# Mutating a minibinder against an Alternaria MalT-like TPR region domain-containing protein

Target sequence: MAASYVTSALDALGFDVQDCCNELAFWALRADDYPDAYEAWNAAFWHRNTPPTVHDVEWCNALELIGLSLHIHNRSAEAETYLQEALAYKERTLPHGNKRVYESLVGIARALVAQSKYVDAEAYFRRALDGYRRLFPEENRELLQITNELAYSLACQGTSRTVREAEALARKTLKIREKILGRMQQETVESVWTLGFVVEKAGRRGDARHLYERVYREGGRLLGQEHVDVLDYRSDLERLGRENDEVVQCLLF

Starting binder sequence: MRPSRSSTIRYDLDRVTDVAEDLIDEGAERAASDGDGSENRFLIFIVRKLLRKVTSYVYTRYFR

Predicted complex (target, then binder):
């Protein structure tokens, strides 16, 4: 319906590109609807009687921008459609080993994680990580983040093998971040949390509690006690204590 | 489920910003070389509005 409205506004104004831009921007801000903005943008380009070429990098970047924006707004299933089309274009047009391909793979992997599709996400993260390792040293900011997110995806799969690998990756990432960033840095705190989650999935609840306590303490000092992340950290710590109490109560009965 | 954290969303926002800036730069280059730049100005305008919207959303939700 929003796309039809924008198309009708374009018809009413004639093909005056400046007026179309103003109307689309004003409507998009009002509607909070990024897919309809994409459809209006596409209709404006398509109305010119020439479809984008295979080599139209602007079209590829527009698809990726919309997909990333949808993902940020928690619309990750929709995001994946746009991101996959952008990846397909890059794979046809860019040389092997191009960083732009690896960036698209990470975007898709993150959208899959948000959908709890951890096995599929793992495949995309591994392809991207292989590429980053060829291009950058192990201390690279994006490489460390991809490694940490792969560890999370593996831990969510929950098998002995995936959890064991997740722990190795999470520990390595934390060690490097502690060395180059220090303990009082948001990225380091995130790695401590990831390791706590992995260790919890491994069944080592005592070790997990210690790591979550560190996250809560250091995150609270860094971000403030009312920060949304710190509230989540407190909830993780309380949940872990509650689960232990429930198990003990069941066994004592 | 833990879909996002403020540190993680910063990486997502960085990617959005990078893609948007690439798109704006490409559009500006084409507008300068093509003579009729109205299509590229339309693209640039839409991209800037989208970027502002995403940035405002992230700030309001994760950094207030």
């Amino acid at each position: 319906m929003a796309a039809s409205y924008v198309t009708s506004a374009l018809d009413a104004l004639g093909f005056d590109v400046q007026d179309c831009c103003n109307e689309l921007a004003f409507w998009a801000l009002r509607a909070d609807d990024y897919p309809d903005a994409y459809e209006a943008w596409n209709a404006a380009f398509w109305h010119r009687n020439t479809p984008p070429t295979v080599h139209d990098v602007e079209w590829c970047n527009a698809l990726e921008l919309i997909g990333l924006s949808l993902h940020i707004h928690n619309r990750s299933a929709e995001a994946e459609t746009y991101l996959q089309e952008a990846l397909a274009y890059k794979e046809r047009t860019l040389p092997h080993g191009n960083k732009r391909v690896y960036e698209s793979l990470v975007g898709i992997a993150r959208a899959l994680v948000a959908q709890s599709k951890y096995v599929d996400a793992e495949a995309y993260f591994r392809r991207a990580l292989d590429g980053y390792r060829r291009l950058f040293p192990e201390e690279n900011r994006e490489l460390l983040q991809i490694t940490n997110e792969l560890a999370y995806s593996l831990a969510c799969q929950g098998t002995s093998r995936t959890v064991r690998e997740a722990e190795a990756l999470a520990r390595k990432t934390l060690k490097i971040r502690e060395k180059i960033l220090g303990r009082m840095q948001q990225e380091t705190v995130e790695s401590v949390w990831t390791l706590g989650f992995v260790v919890e999935k491994a069944g080592r609840r005592g070790d997990a509690r210690h790591l979550y306590e560190r996250v809560y303490r250091e995150g609270g000092r860094l971000l403030g006690q009312e920060h949304v992340d710190v509230l989540d950290y407190r909830s993780d710590l309380e949940r872990l204590g509650r689960e232990n109490d429930e198990v003990v109560q069941c066994l004592l009965f | 489920m833990r879909p996002s954290r403020s540190s993680t969303i910063r990486y997502d926002l960085d990617r959005v910003t990078d893609v948007a800036e690439d798109l704006i730069d490409e559009g500006a280059e084409r507008a300068a070389s093509d003579g009729d730049g109205s299509e590229n100005r339309f693209l640039i305008f839409i991209v800037r509005k989208l970027l502002r919207k995403v940035t405002s959303y992230v700030y309001t939700r994760y950094f207030r």

The structures and binding outcomes here are all computed predictions, not laboratory measurements.

## Candidate 1: L50R

How does L50R fare against the working design, the best binder so far and initially the starting sequence?

Prediction: It fares far worse. Binder L50, in helix 2, rests against target Y34 and L65, whereas the arginine variant has no reliable docking position. A long, charged side chain probably suits this hydrophobic patch poorly. L50 stays.

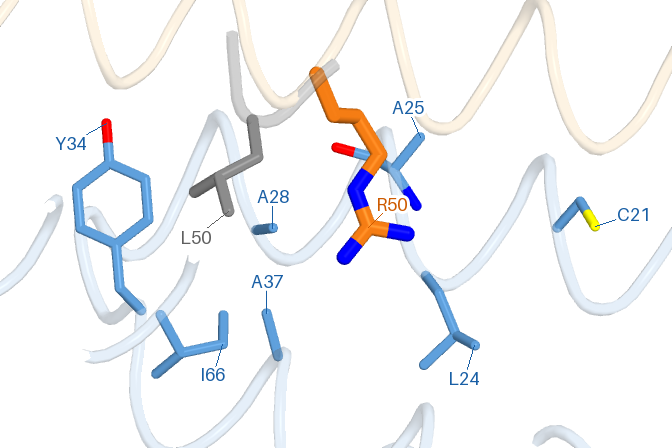
L50R laid onto the earlier design's pose, with the old side chain gray, the new one orange and target residues, including Y34 and A37, blue. Here and below, any dashes link polar atoms that lie close in one sampled model; the description keeps to bonds found in a majority of the models.

## Candidate 2: A20R/N40K

Is A20R/N40K likely to harm binding?

Prediction: Yes, it is likely very harmful. Binder A20, in helix 1, sits against target L65, while N40 in helix 2 only grazes target E58. The variant cannot be placed with confidence. Arginine may crowd a spot suited to a small nonpolar residue, though lysine could also contribute. Neither is kept.

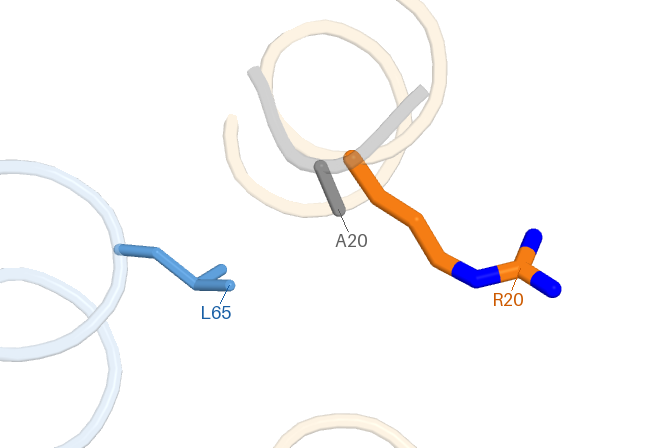
A20R beside target L65.

## Candidate 3: F45Y/L50Y

Would one expect F45Y/L50Y to bind less well than the working design?

Prediction: Yes, weaker binding is expected, and the binding arrangement becomes uncertain. Binder F45, in helix 2, has no consistent target partner at this stage. That suggests trouble at position 50, where tyrosine may be too bulky or polar for leucine's place against target Y34 and L65, but the effects are not separated. Both are dropped.

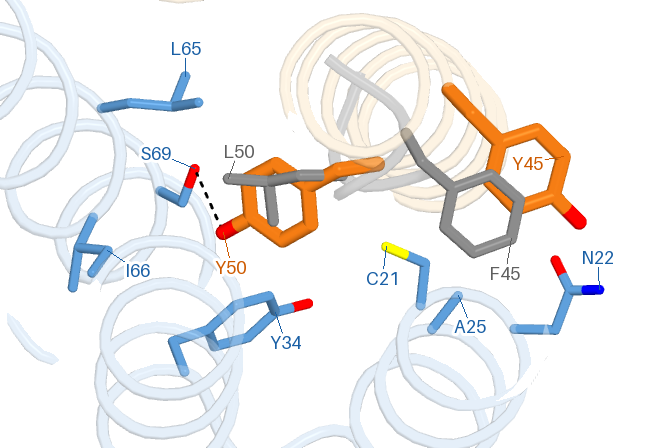
L50Y and F45Y, with target residues including Y34, L65 and S69.

## Candidate 4: D22A/L23Y

Can D22A/L23Y be regarded as beneficial for engaging the target?

Prediction: No, it is detrimental, and no dependable complex emerges. In binder helix 1, alanine removes the charge that D22 pairs with target R100. Tyrosine puts a large ring where L23 fits among target E58, N61, A62 and L65. Either the lost salt bridge or crowding could be responsible. The working design stands.

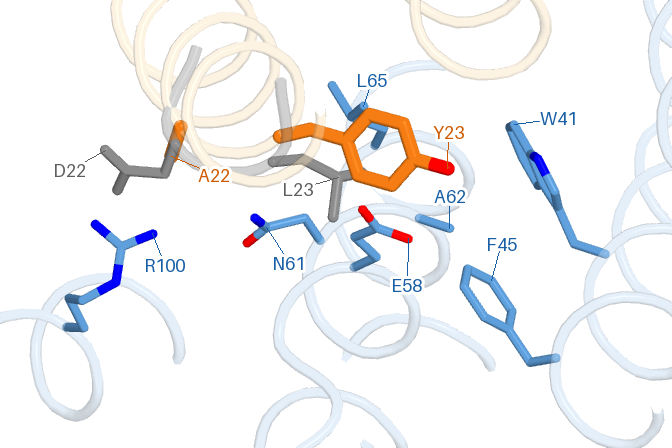
L23Y and D22A, with target residues including E58, N61, L65 and R100.

## Candidate 5: Y11T/F45I

Would Y11T/F45I make the binder better?

Prediction: Probably not; it looks worse, and its placement is unresolved. Binder Y11, in helix 1, hydrogen-bonds to target R141 and E187 and lies against R141 and Q145. Threonine has a hydroxyl but lacks the ring's reach and surface. That is a plausible cause, although replacing F45 may matter too. Neither mutation is retained.

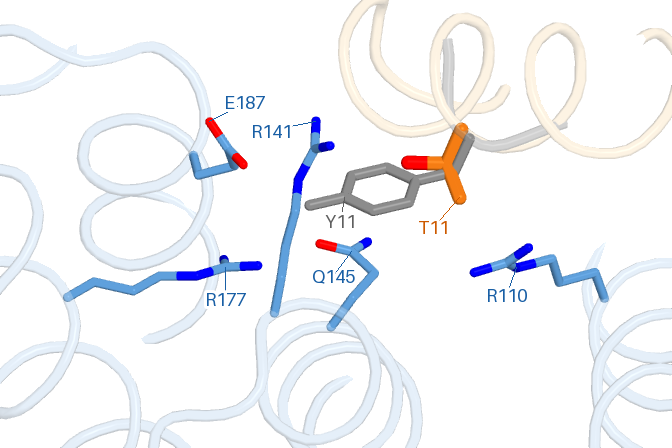
Y11T near target R141, Q145 and E187.

## Candidate 6: R2S/K53Y

How does R2S/K53Y compare with the working design?

Prediction: It fares worse, without a trustworthy bound structure. Binder R2, in the N-terminal loop, merely brushes target Y152, W193 and D232. K53 in helix 2 does more, forming a salt bridge with target D32 and a hydrogen bond to the L29 backbone. Losing its charge seems the likelier problem. Both mutations are discarded.

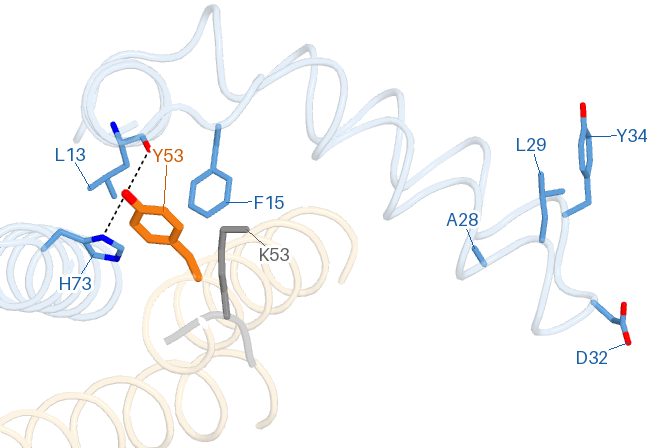
K53Y near target L29, D32 and Y34.

## Candidate 7: I46M/K53Y

Is I46M/K53Y likely to be harmful to binding?

Prediction: Yes, it is likely harmful, and docking is again uncertain. Binder I46, in helix 2, makes only glancing contact with target A25 and W41. K53Y has now fared worse with two different partners, which supports a role for the lysine's salt bridge to target D32 without isolating it. I46 and K53 remain.

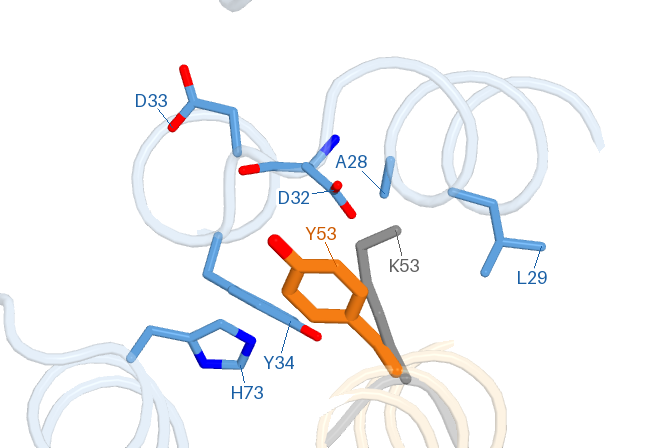
K53Y laid onto the earlier design's pose, near target L29, D32 and D33.

## Candidate 8: L23I

Would one anticipate weaker binding from L23I?

Prediction: No, comparable binding is anticipated. Isoleucine keeps leucine's contacts with target N61 and L65 but loses those with E58 and A62. Elsewhere, binder R2 gains a backbone hydrogen bond to target Y152. Position 23 apparently tolerates a different shape when size and hydrophobicity are preserved. With no clear gain, leucine stays.

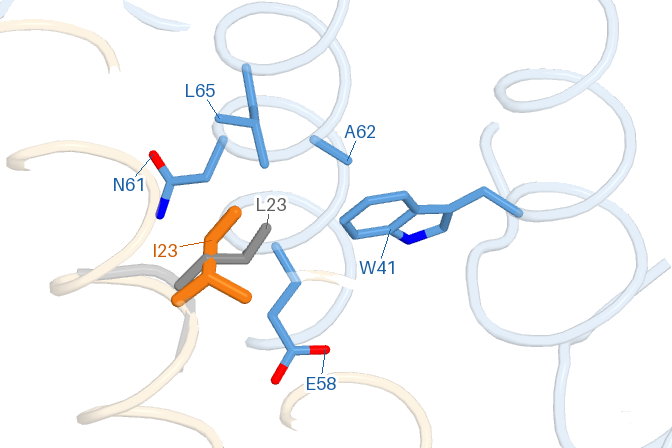
L23I among target E58, N61, A62 and L65.

## Candidate 9: S7V

Can S7V be considered helpful for engaging the target?

Prediction: Yes, it is strongly beneficial. Near the start of binder helix 1, serine lies against target Q186, while valine also reaches E187 and E190. Binder Y11 gains contact with target E142 and a hydrogen bond to the R141 backbone. Valine probably covers the carbon portions of these polar side chains, so charged surroundings need not demand a polar partner. S7V joins the working design.

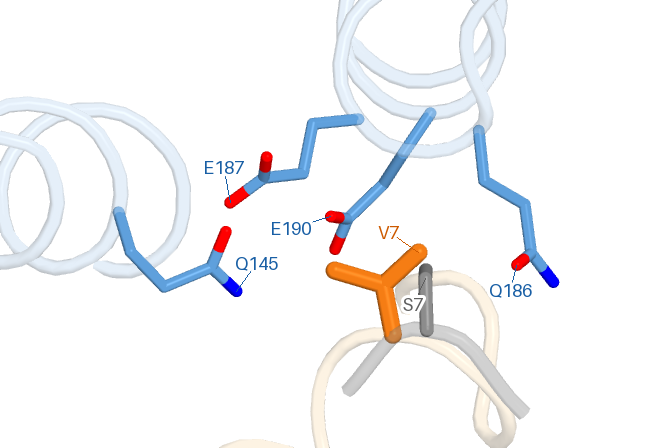
S7V beside target Q186, E187 and E190.

## Candidate 10: G27Y/L50I

Would G27Y/L50I improve the binder?

Prediction: Probably, yes. Binder G27, in helix 1, has no steady partner, whereas tyrosine both presses against and hydrogen-bonds to target W41 and E58. In the working design L50 contacts only target L65; isoleucine adds L29, Y34 and W41. Filling an empty site and refitting a hydrophobic one could each help, so neither gets sole credit. Both are carried forward.

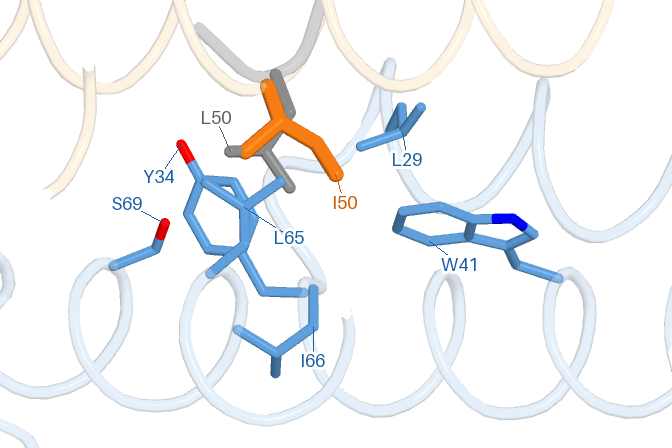
L50I with target residues including L29, Y34, W41 and L65.

## Candidate 11: S6D/D12I

How does S6D/D12I fare relative to the working design?

Prediction: It fares far worse and has no well-defined position on the target. In binder helix 1, S6 hydrogen-bonds to target Q186 and D229, and aspartate may be repelled by the latter. Binder D12 touches target I72, hydrogen-bonds to H71 and forms a salt bridge with R110. Isoleucine can make neither polar interaction. Either mutation could be costly, and both are dropped.

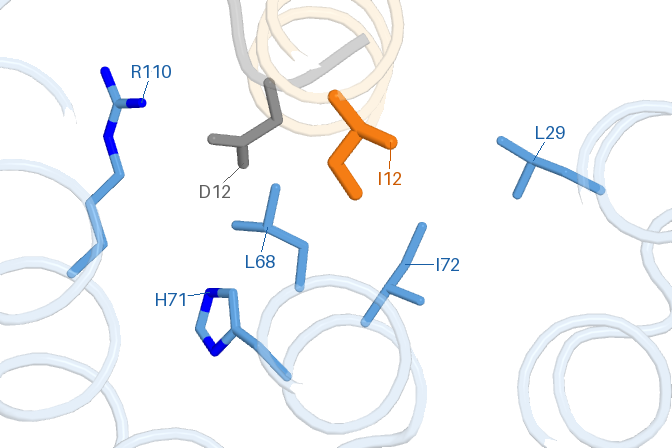
D12I near target H71, I72 and R110.

## Candidate 12: V19I/F42A

Is V19I/F42A likely to hurt binding?

Prediction: No, it is likely beneficial. At binder position 19 in helix 1, isoleucine keeps valine's partners, target N61, E64 and L65. In helix 2, F42 touches target N22, whereas alanine meets F15 and L24.

Elsewhere, binder R5, V16 and S38 gain contact with target E190, L65 and D19, respectively. Binder L23 loses its packing against target W41 and L65, as Y27 does against W41. Removing the ring may let helix 2 settle differently, or isoleucine may fill its site better, but these mixed changes do not single out a cause. Both mutations are kept.

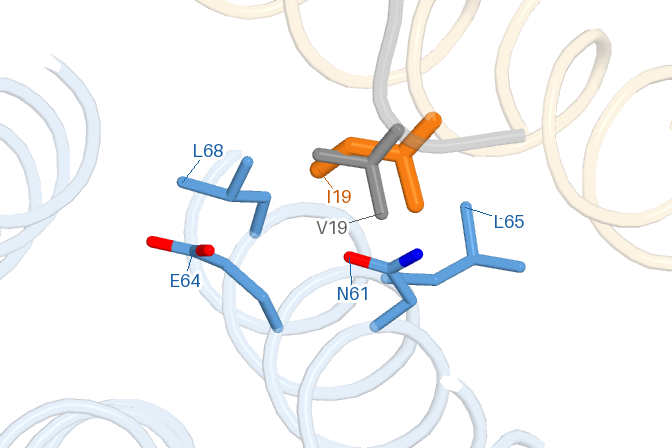
V19I beside target N61, E64, L65 and L68.

## Candidate 13: L23E/Y62A

Should L23E/Y62A be expected to bind less well than the working design?

Prediction: Yes, much weaker binding is expected, with no convincing docked structure. Binder L23 now lies against target E58 and N61, so glutamate would bring like charges together. Binder Y62, late in helix 2, rests on target V228 and makes a backbone hydrogen bond to H227; alanine removes its ring. Repulsion and lost packing may both contribute. Neither mutation is adopted.

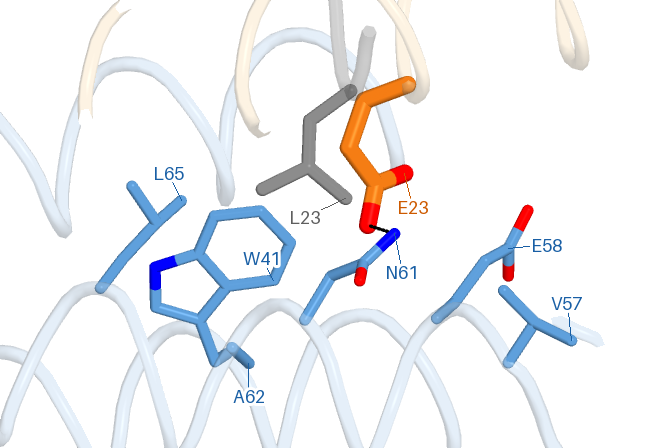
L23E near target E58, N61 and L65.

## Candidate 14: E39A/K53I

Can E39A/K53I be regarded as beneficial for binding?

Prediction: No, it is detrimental. Binder E39, in helix 2, contacts target L24 and hydrogen-bonds to H47, while alanine only skims A43. Binder K53 now pairs with target D33, hydrogen-bonds to the D32 backbone and leans on Y34; isoleucine trades all this for contact with F15. Binder Y27 also loses its hydrogen bond to target W41. The new nonpolar contacts apparently cannot repay these losses, and the working design is unchanged.

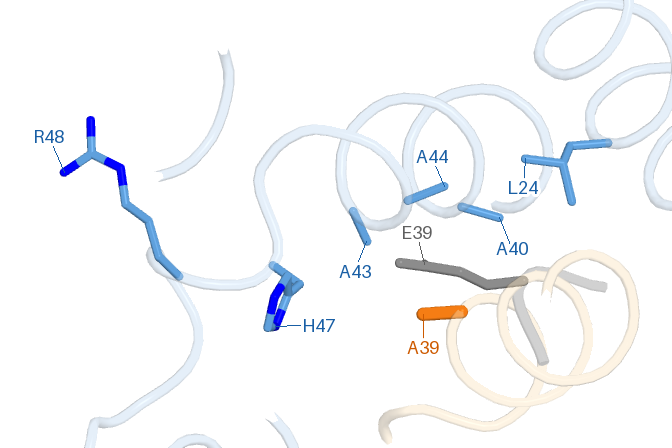
E39A near target L24, A43 and H47.

## Candidate 15: E39D/Y57M

Would E39D/Y57M make a better binder?

Prediction: Probably not; it looks worse. Aspartate keeps the charge at binder position 39 but touches target R48 in place of L24 and H47, perhaps because it is shorter. At position 57 in helix 2, methionine keeps tyrosine's partners, target I72 and H73, though it may fit them differently. Binder A42 and I46 lose contact with target F15 and A37, respectively, and binder K49 loses its salt bridge to target D32. Both mutations are set aside.

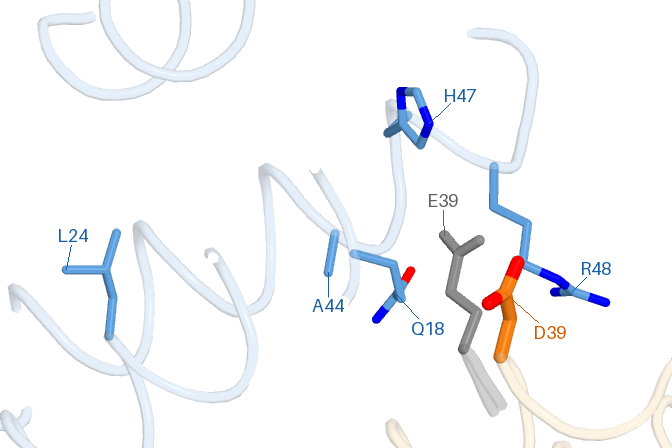
E39D near target L24, H47 and R48.

## Candidate 16: S6E

How does S6E compare with the working design?

Prediction: It fares worse. Glutamate keeps the hydrogen bond to target Q186 and the backbone bond to D229, and adds packing and a hydrogen bond with H227. However, serine's side-chain bond to D229 gives way to two neighbouring negative charges. Binder T8 and R15 gain contacts, while R5, V16 and S38 lose some. Repulsion from target D229 is a plausible explanation that also fits S6D/D12I. Serine stays.

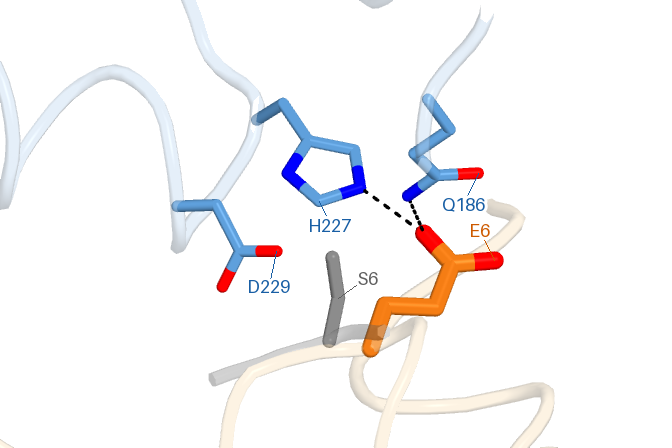
S6E beside target Q186, H227 and D229.

## The resulting design

The best design overall is candidate 12, which carries S7V/V19I/G27Y/F42A/L50I. It has a confidently modelled interface and is predicted to bind far better than the starting binder.

Final binder sequence: MRPSRSVTIRYDLDRVTDIAEDLIDEYAERAASDGDGSENRALIFIVRKILRKVTSYVYTRYFR

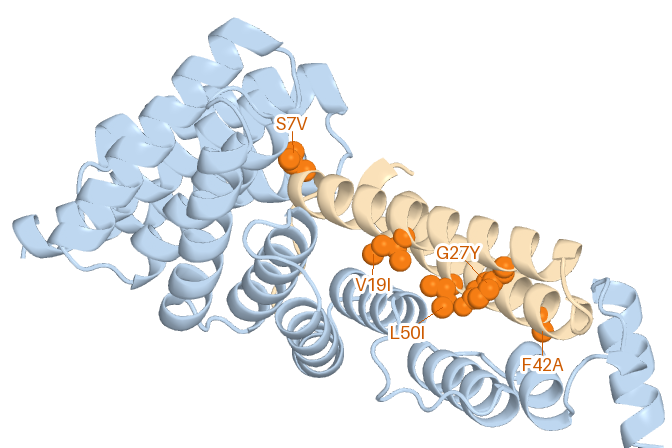
The whole final complex, with the target pale blue, the binder pale orange and the side chains that differ from the start as orange spheres.

## What this target wants from a binder

The predictions favor compact hydrophobic side chains against the target surface around Y34, W41 and L65, supplied by binder V16, I19, V47 and I50. Leucine or isoleucine suits binder position 23. Valine at position 7, against target Q186, E187 and E190, gives the clearest gain from a single mutation. Y27, I50, I19 and A42 are favored too, but arrive only in pairs.

Around this packing, the models favor matched polar partners: binder S6 with target Q186 and D229, Y11 with R141 and E187, D12 with H71 and R110, D22 with R100, E39 with H47, and K53 with D32 and D33. Binder Y57 and Y62 add aromatic contact with target I72 and V228, respectively.

The predictions argue most directly against arginine at binder position 50 and glutamate at position 6. Paired mutations also suggest avoiding arginine at 20, tyrosine at 23 or 50, acidic residues at 6 or 23, a shorter side chain at 11 or 39, and loss of the charge at 12, 22 or 53.